The target is a SnoaL-like domain-containing protein from the Terrabacteria group.

Target sequence: MQNAEIFRTYLARFTSGDREGAAELLTEDFRFHGPMLQSEGKAAFLEGSAGLCPIMRGADVHRQWEAGDEVCSIYDFKIETSAGVSSIAMAEWTTFRDGKLAAARLIFDTAAMSALQPST

Starting nanobody, numbered sequentially along the chain: QVQLVESGGGLVQVGGSLRLSCVVSGSVDFILLMGWYRQAPGKRREMVADINFLDVTTYAGSVKGRFTISRDNAKKTSYLQMNNVKPEDTGVYYCRLIAQLIYWGQGTQVTVSS

Modelled complex:
Amino acid sequence: MQNAEIFRTYLARFTSGDREGAAELLTEDFRFHGPMLQSEGKAAFLEGSAGLCPIMRGADVHRQWEAGDEVCSIYDFKIETSAGVSSIAMAEWTTFRDGKLAAARLIFDTAAMSALQPST
Amino acid sequence: QVQLVESGGGLVQVGGSLRLSCVVSGSVDFILLMGWYRQAPGKRREMVADINFLDVTTYAGSVKGRFTISRDNAKKTSYLQMNNVKPEDTGVYYCRLIAQLIYWGQGTQVTVSS
Repeated sequence: MQNAEIFRTYLARFTSGDREGAAELLTEDFRFHGPMLQSEGKAAFLEGSAGLCPIMRGADVHRQWEAGDEVCSIYDFKIETSAGVSSIAMAEWTTFRDGKLAAARLIFDTAAMSALQPST
Repeated sequence: QVQLVESGGGLVQVGGSLRLSCVVSGSVDFILLMGWYRQAPGKRREMVADINFLDVTTYAGSVKGRFTISRDNAKKTSYLQMNNVKPEDTGVYYCRLIAQLIYWGQGTQVTVSS
């Protein structure tokens, strides 16, 4: 199975709250770097991302490129807000080892994410 | 540079109430999650409550209905309201912040006495 398909499987599991299923596709030393979280190791990543579980509503993958052990993905990340489901455009660069994600760098507009917060 | 300062711990009688506060000092760009963990002597540190950037809360089953987490974003502060406390609530309570990195406070002791 291509690494691009493994990423889509991982993303579907992650964004549906299947924590154990998503974790099966990560290496133990998985490294994550994004605007809201930086973590070293699978356990730290799962801990750091747990606060998103109640609000994640899936993702729509639009485009992927695969070169060797690397995949770049463009997708909409869906979040439940008080005003309904909103989408945040994301670019994610992932590196694979032995059919698992070994590293990910996530890029998105943090201002768009902040704008989802209620005004008060 | 980023520091978490807990306050409000102390001695409380069974069935009583206590309010913990955690203030974030220093500059953070985006607070993803604030939370409270606790550790009794000889036990693992366990999650008590979390509140995310959209104010969605999660509680451990053992505290659900008795404890309430809240936050004040302008003050960069989280609160844990502990009501109807039980002897098993005794432990050191740690504030945790996720804002690009994971930060921990030093802890504040809560002791429930009969």

All the structures and effects we discuss come from prediction rather than measurement, and real binding may differ.

## Position 58

If you make T58Y in this binder, predicted binding goes down. In CDR2, T58 only grazes the target's P54, whereas tyrosine packs against it. An aromatic ring is usually a good partner for proline, so the contacts don't explain the drop. We keep the starting design as the parent sequence.

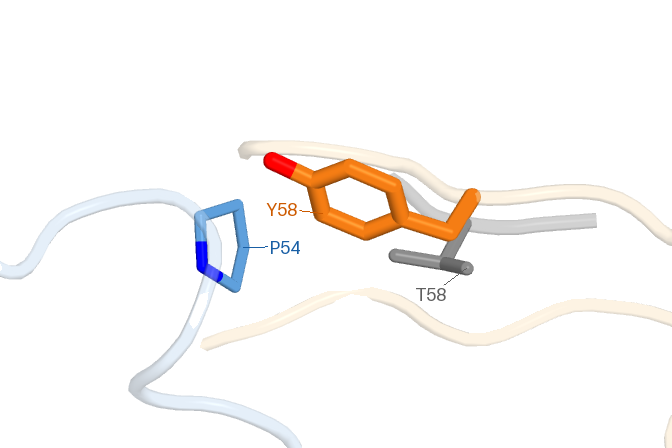
T58Y beside the target's P54, with the old side chain in gray, the new one in orange and target residues in blue. These views use one predicted model apiece and draw its polar contacts as dashes; the description keeps to bonds found in a majority of the models.

## Positions 30, 33 and 54

With F30W, L33V and L54Y together, affinity will probably fall sharply. In CDR1 of the parent sequence, F30 lies against the target's M36, M113 and S114, and L33 covers its G51. In CDR2, L54 meets the target's I55, L116 and Q117. The mutant cannot be placed reliably on the target. Larger rings may crowd the interface, or valine may fall short, but we can't separate those possibilities.

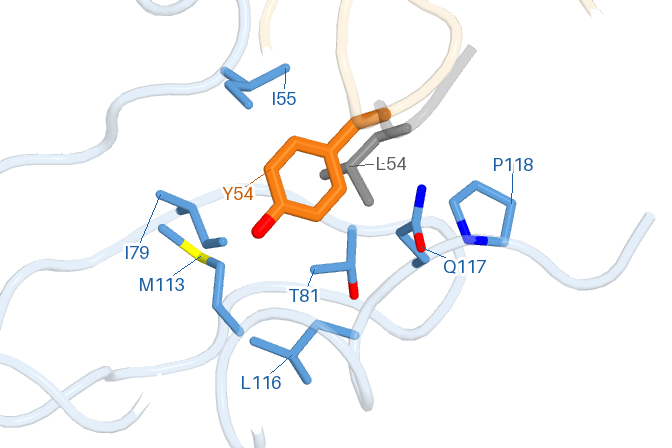
L54Y among target residues including I55, L116 and Q117.

## Positions 96 and 100

The CDR3 mutations R96H and Q100V increase the binder's predicted affinity. R96 forms a salt bridge with the target's E47; histidine instead hydrogen-bonds to that glutamate and packs against it. Valine keeps the backbone hydrogen bonds that Q100 makes to the target's M36 and Q38, and its packing extends from Q38 to M36. Nearby, the binder's I102 settles onto the target's A44 and E47.

The added nonpolar contact plausibly helps, though neither mutation can claim the gain alone. This mutant becomes the parent sequence.

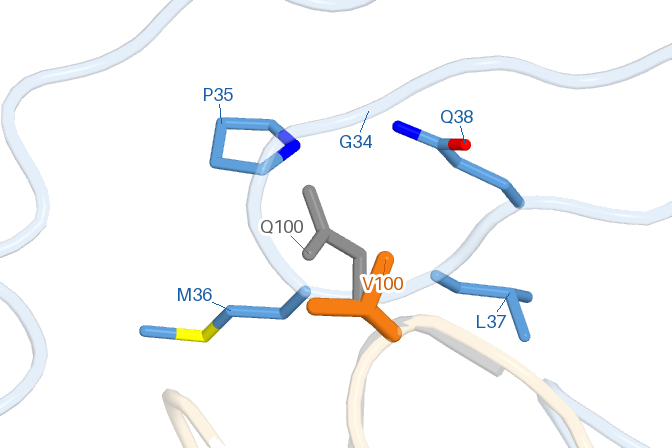
Q100V alongside the target's G34 to Q38.

## Positions 32, 33 and 101

L32I, L33A and L101F together appear, in the prediction, to impair binding severely. The binder's L32 only brushes the target's M36, G48 and L52, and L101 hardly reaches Q38. L33 has the firmer contact, on the target's G51.

Glycine has no side chain, so a partner must reach in to cover it, and alanine may be too short. That remains a guess, since the mutant has no dependable bound structure. We keep all three leucines.

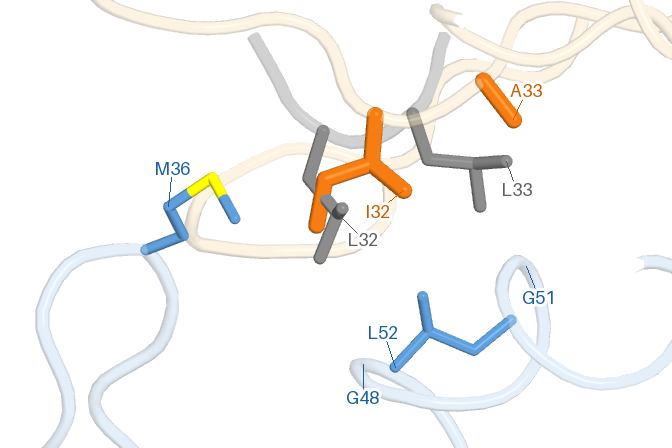
L32I and L33A near the target's M36, G48, G51 and L52.

## Positions 53, 98 and 102

Following F53Y, I98F and I102V, the binder is expected to bind much more weakly. In the parent sequence, F53 of CDR2 rests on the target's I55, M113 and Q117. In CDR3, I98 lies on the target's G48, and I102 on A44 and E47. No convincing complex emerges for the mutant. A hydroxyl in greasy surroundings, a bulky ring over glycine or a shortened side chain could each be responsible.

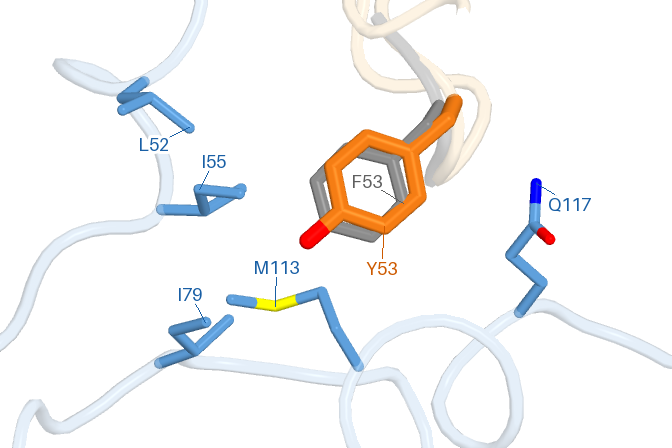
F53Y laid onto the parent sequence's pose, near the target's I55, M113 and Q117.

## Positions 30, 55 and 100

Make F30T, D55N and V100I, and computed binding goes down. Threonine scarcely reaches the target's M36 and S114, which the phenylalanine ring covers. Asparagine, like aspartate, only skims the target's P118, and I100 keeps valine's contacts.

The binder's L32 and F53 pick up packing on the target's M36, but H96 loses its hydrogen bond to the target's E47, and I102 its packing there. Those losses and the missing ring may outweigh the gains. The parent sequence stands.

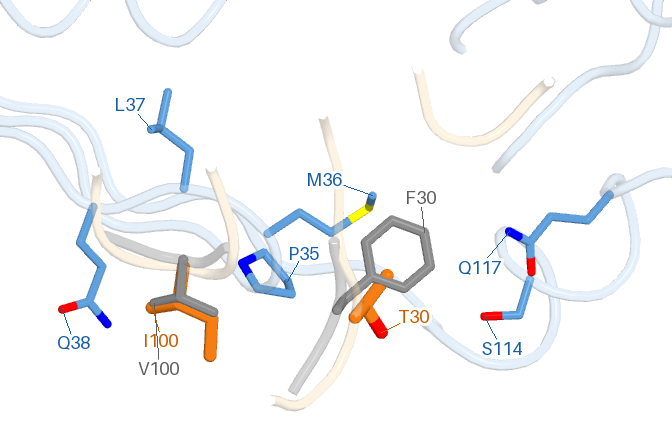
V100I and F30T with the target's M36, Q38 and S114.

## Positions 53 and 54

With F53L and L54I, affinity will probably decrease. Leucine at 53 retains the backbone hydrogen bond to the target's Q117 and the contact with M113, but no longer packs on I55 or Q117. Isoleucine at 54 holds the target's I55 and L116 while trading Q117 for T81, and the binder's L32 gains the target's L52.

Both replacements are hydrophobic, which suggests that shape matters here too. We carry neither forward.

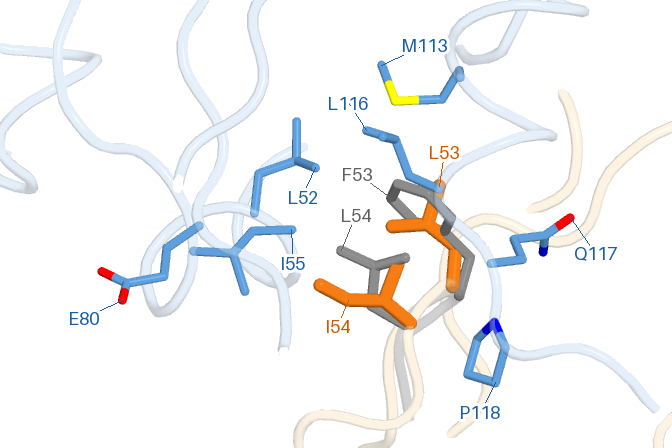
L54I and F53L near the target's I55, M113, L116 and Q117.

## Position 100

On its own, V100L increases predicted affinity. The backbone hydrogen bonds to the target's M36 and Q38 persist, as does the packing on both, and leucine also reaches the target's L37. Its longer reach probably buries more of this greasy loop. This mutant is our new parent sequence.

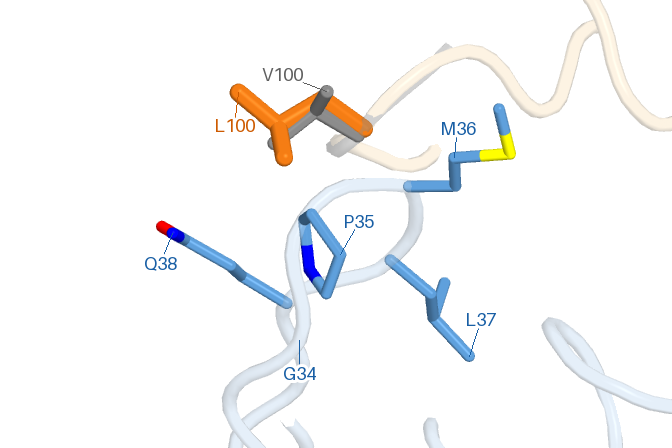
V100L beside the target's M36, L37 and Q38.

## Position 30

F30D appears to impair modelled binding greatly. The binder's F30 covers the target's M36, S114 and Q117, and with aspartate there is no trustworthy bound pose. Here a single mutation isolates the position. We have likely removed useful packing and put a charge, which is costly to bury, beside a methionine. F30 stays.

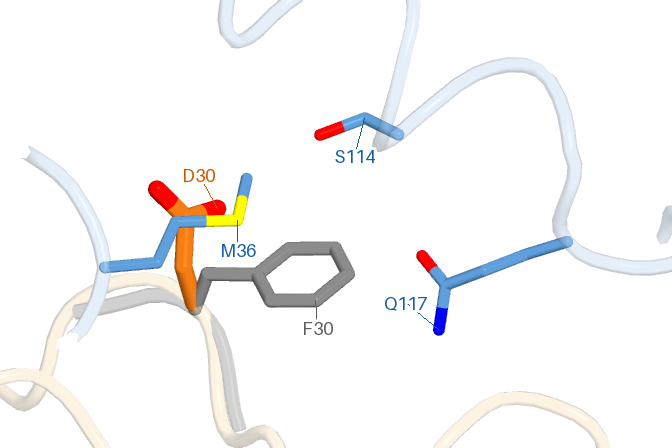
F30D laid onto the parent sequence's pose, facing the target's M36, S114 and Q117.

## Positions 30 and 54

Following F30Q and L54R, the binder is predicted to bind far more weakly. The binder's F30 again gives up its place on the target's M36, S114 and Q117, while L54 leaves I55 and L116. The mutant finds no reliable placement. Both sites offer nonpolar surface, which probably suits an amide or a charge poorly, so we keep the parent sequence.

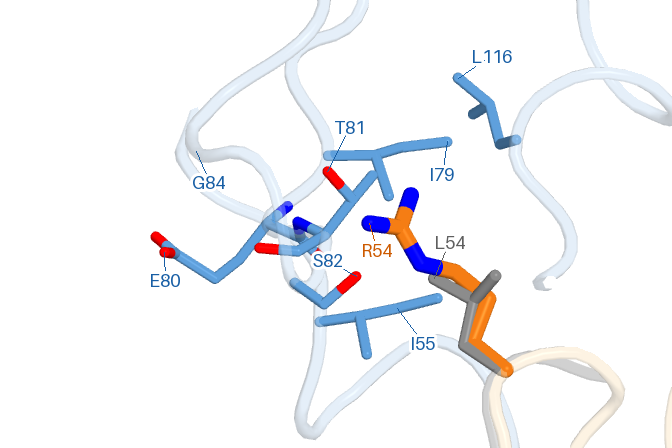
L54R laid onto the parent sequence's pose, near the target's I55, T81 and L116.

## Positions 54, 55 and 102

If you make L54A, D55P and I102W, predicted binding drops steeply. The binder's L54 normally packs on the target's I55 and L116, D55 just brushes P118, and I102 lies across A44, E47 and G48. Alanine removes bulk, proline restricts the CDR2 backbone, and tryptophan needs much more room. Without a credible complex, we can't say which matters most.

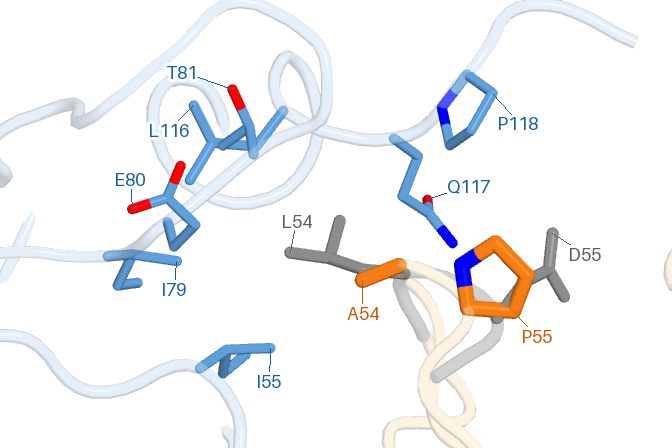
L54A and D55P laid onto the parent sequence's pose, near the target's I55, L116 and P118.

## Positions 100 and 101

With L100R and L101R, affinity will probably decline. R100 preserves the backbone hydrogen bonds to the target's M36 and Q38, but packs only on Q38, giving up M36 and L37. Position 101 remains at the fringe of the target's Q38. The arginines gain no salt bridge, so we seem to be trading nonpolar contact for unpaired charge. Both leucines stay.

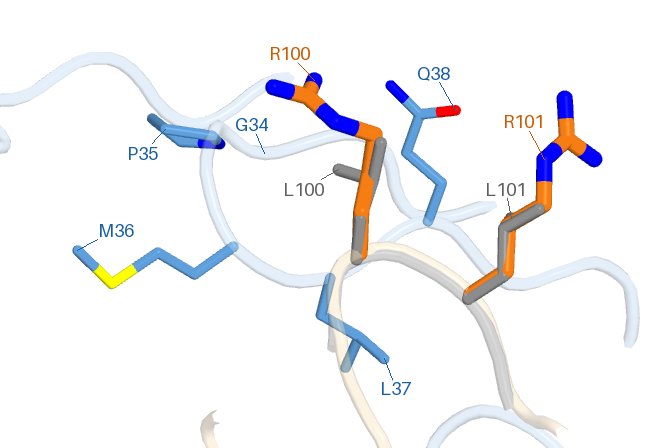
L100R and L101R along the target's G34 to Q38.

## Position 52

The CDR2 mutation N52W greatly decreases computed affinity. The binder's N52 sits against the target's G51 and hydrogen-bonds to its backbone. Tryptophan gives no dependable pose, and we can infer that its large ring cannot reproduce that close polar fit.

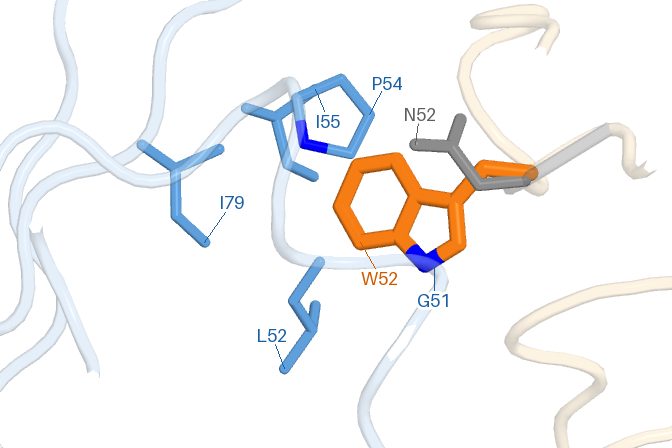
N52W laid onto the parent sequence's pose, near the target's G51, P54 and I55.

## Positions 32, 53 and 102

L32K, F53N and I102N together appear to weaken predicted binding drastically. The binder's L32 is at the edge of the target's M36 and G48, F53 packs on I55, M113 and Q117, and I102 covers A44, E47 and G48. Each mutation makes a greasy side chain polar or charged, and the mutant has no convincing placement. Lost hydrophobic burial is a reasonable explanation, and the parent sequence is unchanged.

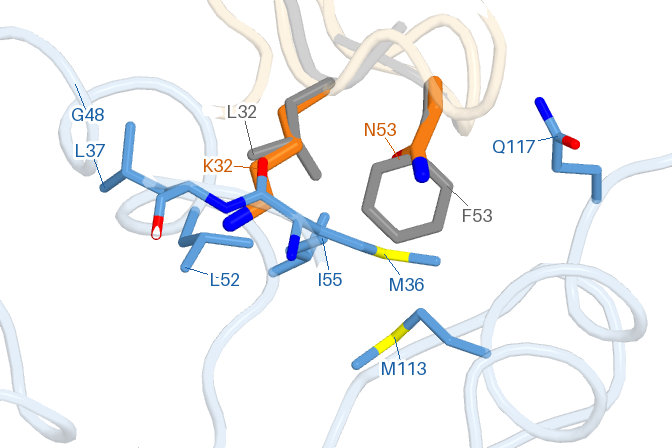
F53N and L32K laid onto the parent sequence's pose, near the target's M36, I55 and M113.

## Position 52 again

Following N52F, the binder is expected to bind much more weakly, again without a reliable complex. Phenylalanine's side chain cannot supply asparagine's hydrogen bond to the backbone of the target's G51. Together with the tryptophan mutant, this suggests that the site needs a compact polar group. We keep N52.

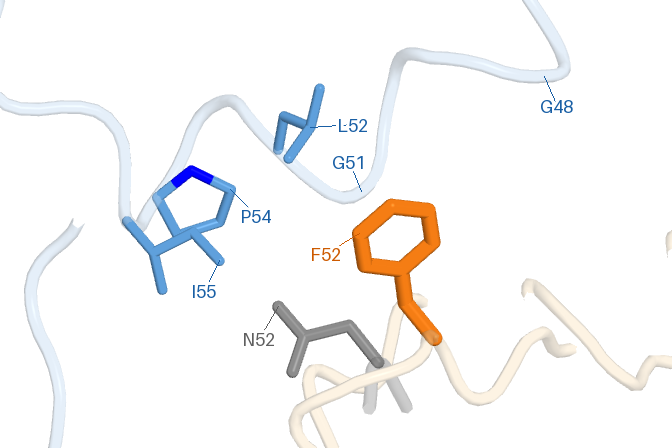
N52F near the target's G51, L52, P54 and I55.

## Positions 58, 98 and 100

Make T58Y, I98T and L100V together, and predicted binding goes up. Where T58 only grazes the target's P54, tyrosine spreads over A50, C53 and P54. I98 packs on the target's G48; threonine instead hydrogen-bonds to that residue's backbone and packs on L37. V100 keeps the backbone hydrogen bonds but packs only on the target's Q38.

Elsewhere, the binder's L32, L33 and framework Y37 gain the target's L52, S49 and E47, respectively, while H96 and I102 let go of E47. Remember that T58Y alone lowers predicted binding, and leucine beats valine at 100 in an earlier background. The new hydrogen bond may help reseat the binder, but the gain belongs to the combination, which we keep.

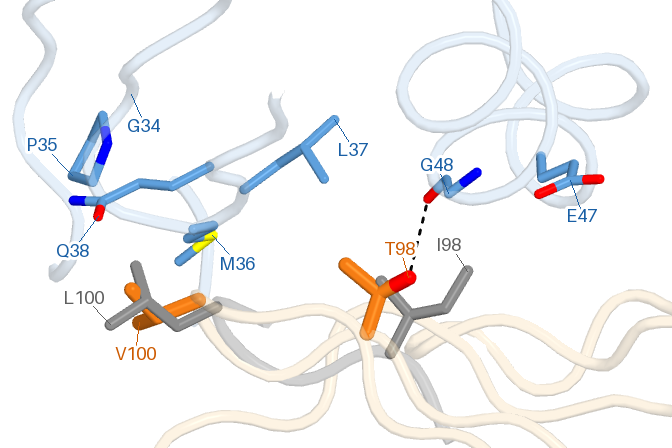
L100V and I98T with the target's M36, L37, Q38, E47 and G48.

## What the target wants

That last mutant is the best overall. It carries T58Y, R96H, I98T and Q100V, and is predicted to bind far better than the starting design, with a confidently modelled interface.

Final sequence: QVQLVESGGGLVQVGGSLRLSCVVSGSVDFILLMGWYRQAPGKRREMVADINFLDVTYYAGSVKGRFTISRDNAKKTSYLQMNNVKPEDTGVYYCHLTAVLIYWGQGTQVTVSS

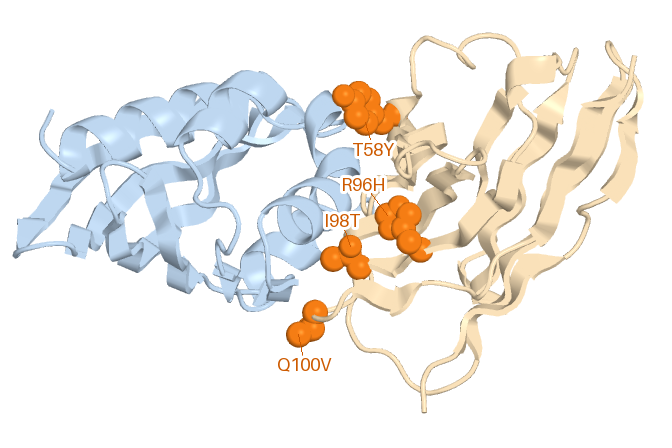
The final complex, with the target in pale blue, the binder in pale orange and side chains that differ from the start as orange spheres.

The predictions favor well-fitted hydrophobic side chains on the binder: F30 against the target's M36, F53 on M113, L54 on I55 and L116, and I102 on L37, A44 and G48. Around the target's G48 and G51, they favor small polar groups that reach the backbone, namely the binder's D50, N52 and T98, with L33 packing alongside.

Binder position 100 pairs with the backbone of the target's M36 and Q38, and does best with valine or leucine, depending on its neighbors. Y58 is favored only in combination. The target's E47 ends up held by the binder's framework, through a salt bridge from R45 and packing from Y37 and W104.

The clearest things to avoid are aspartate at 30 and bulky aromatics at 52. With less certainty, because those mutations come in groups, the predictions also disfavor shrinking the binder's hydrophobic anchors or making them polar.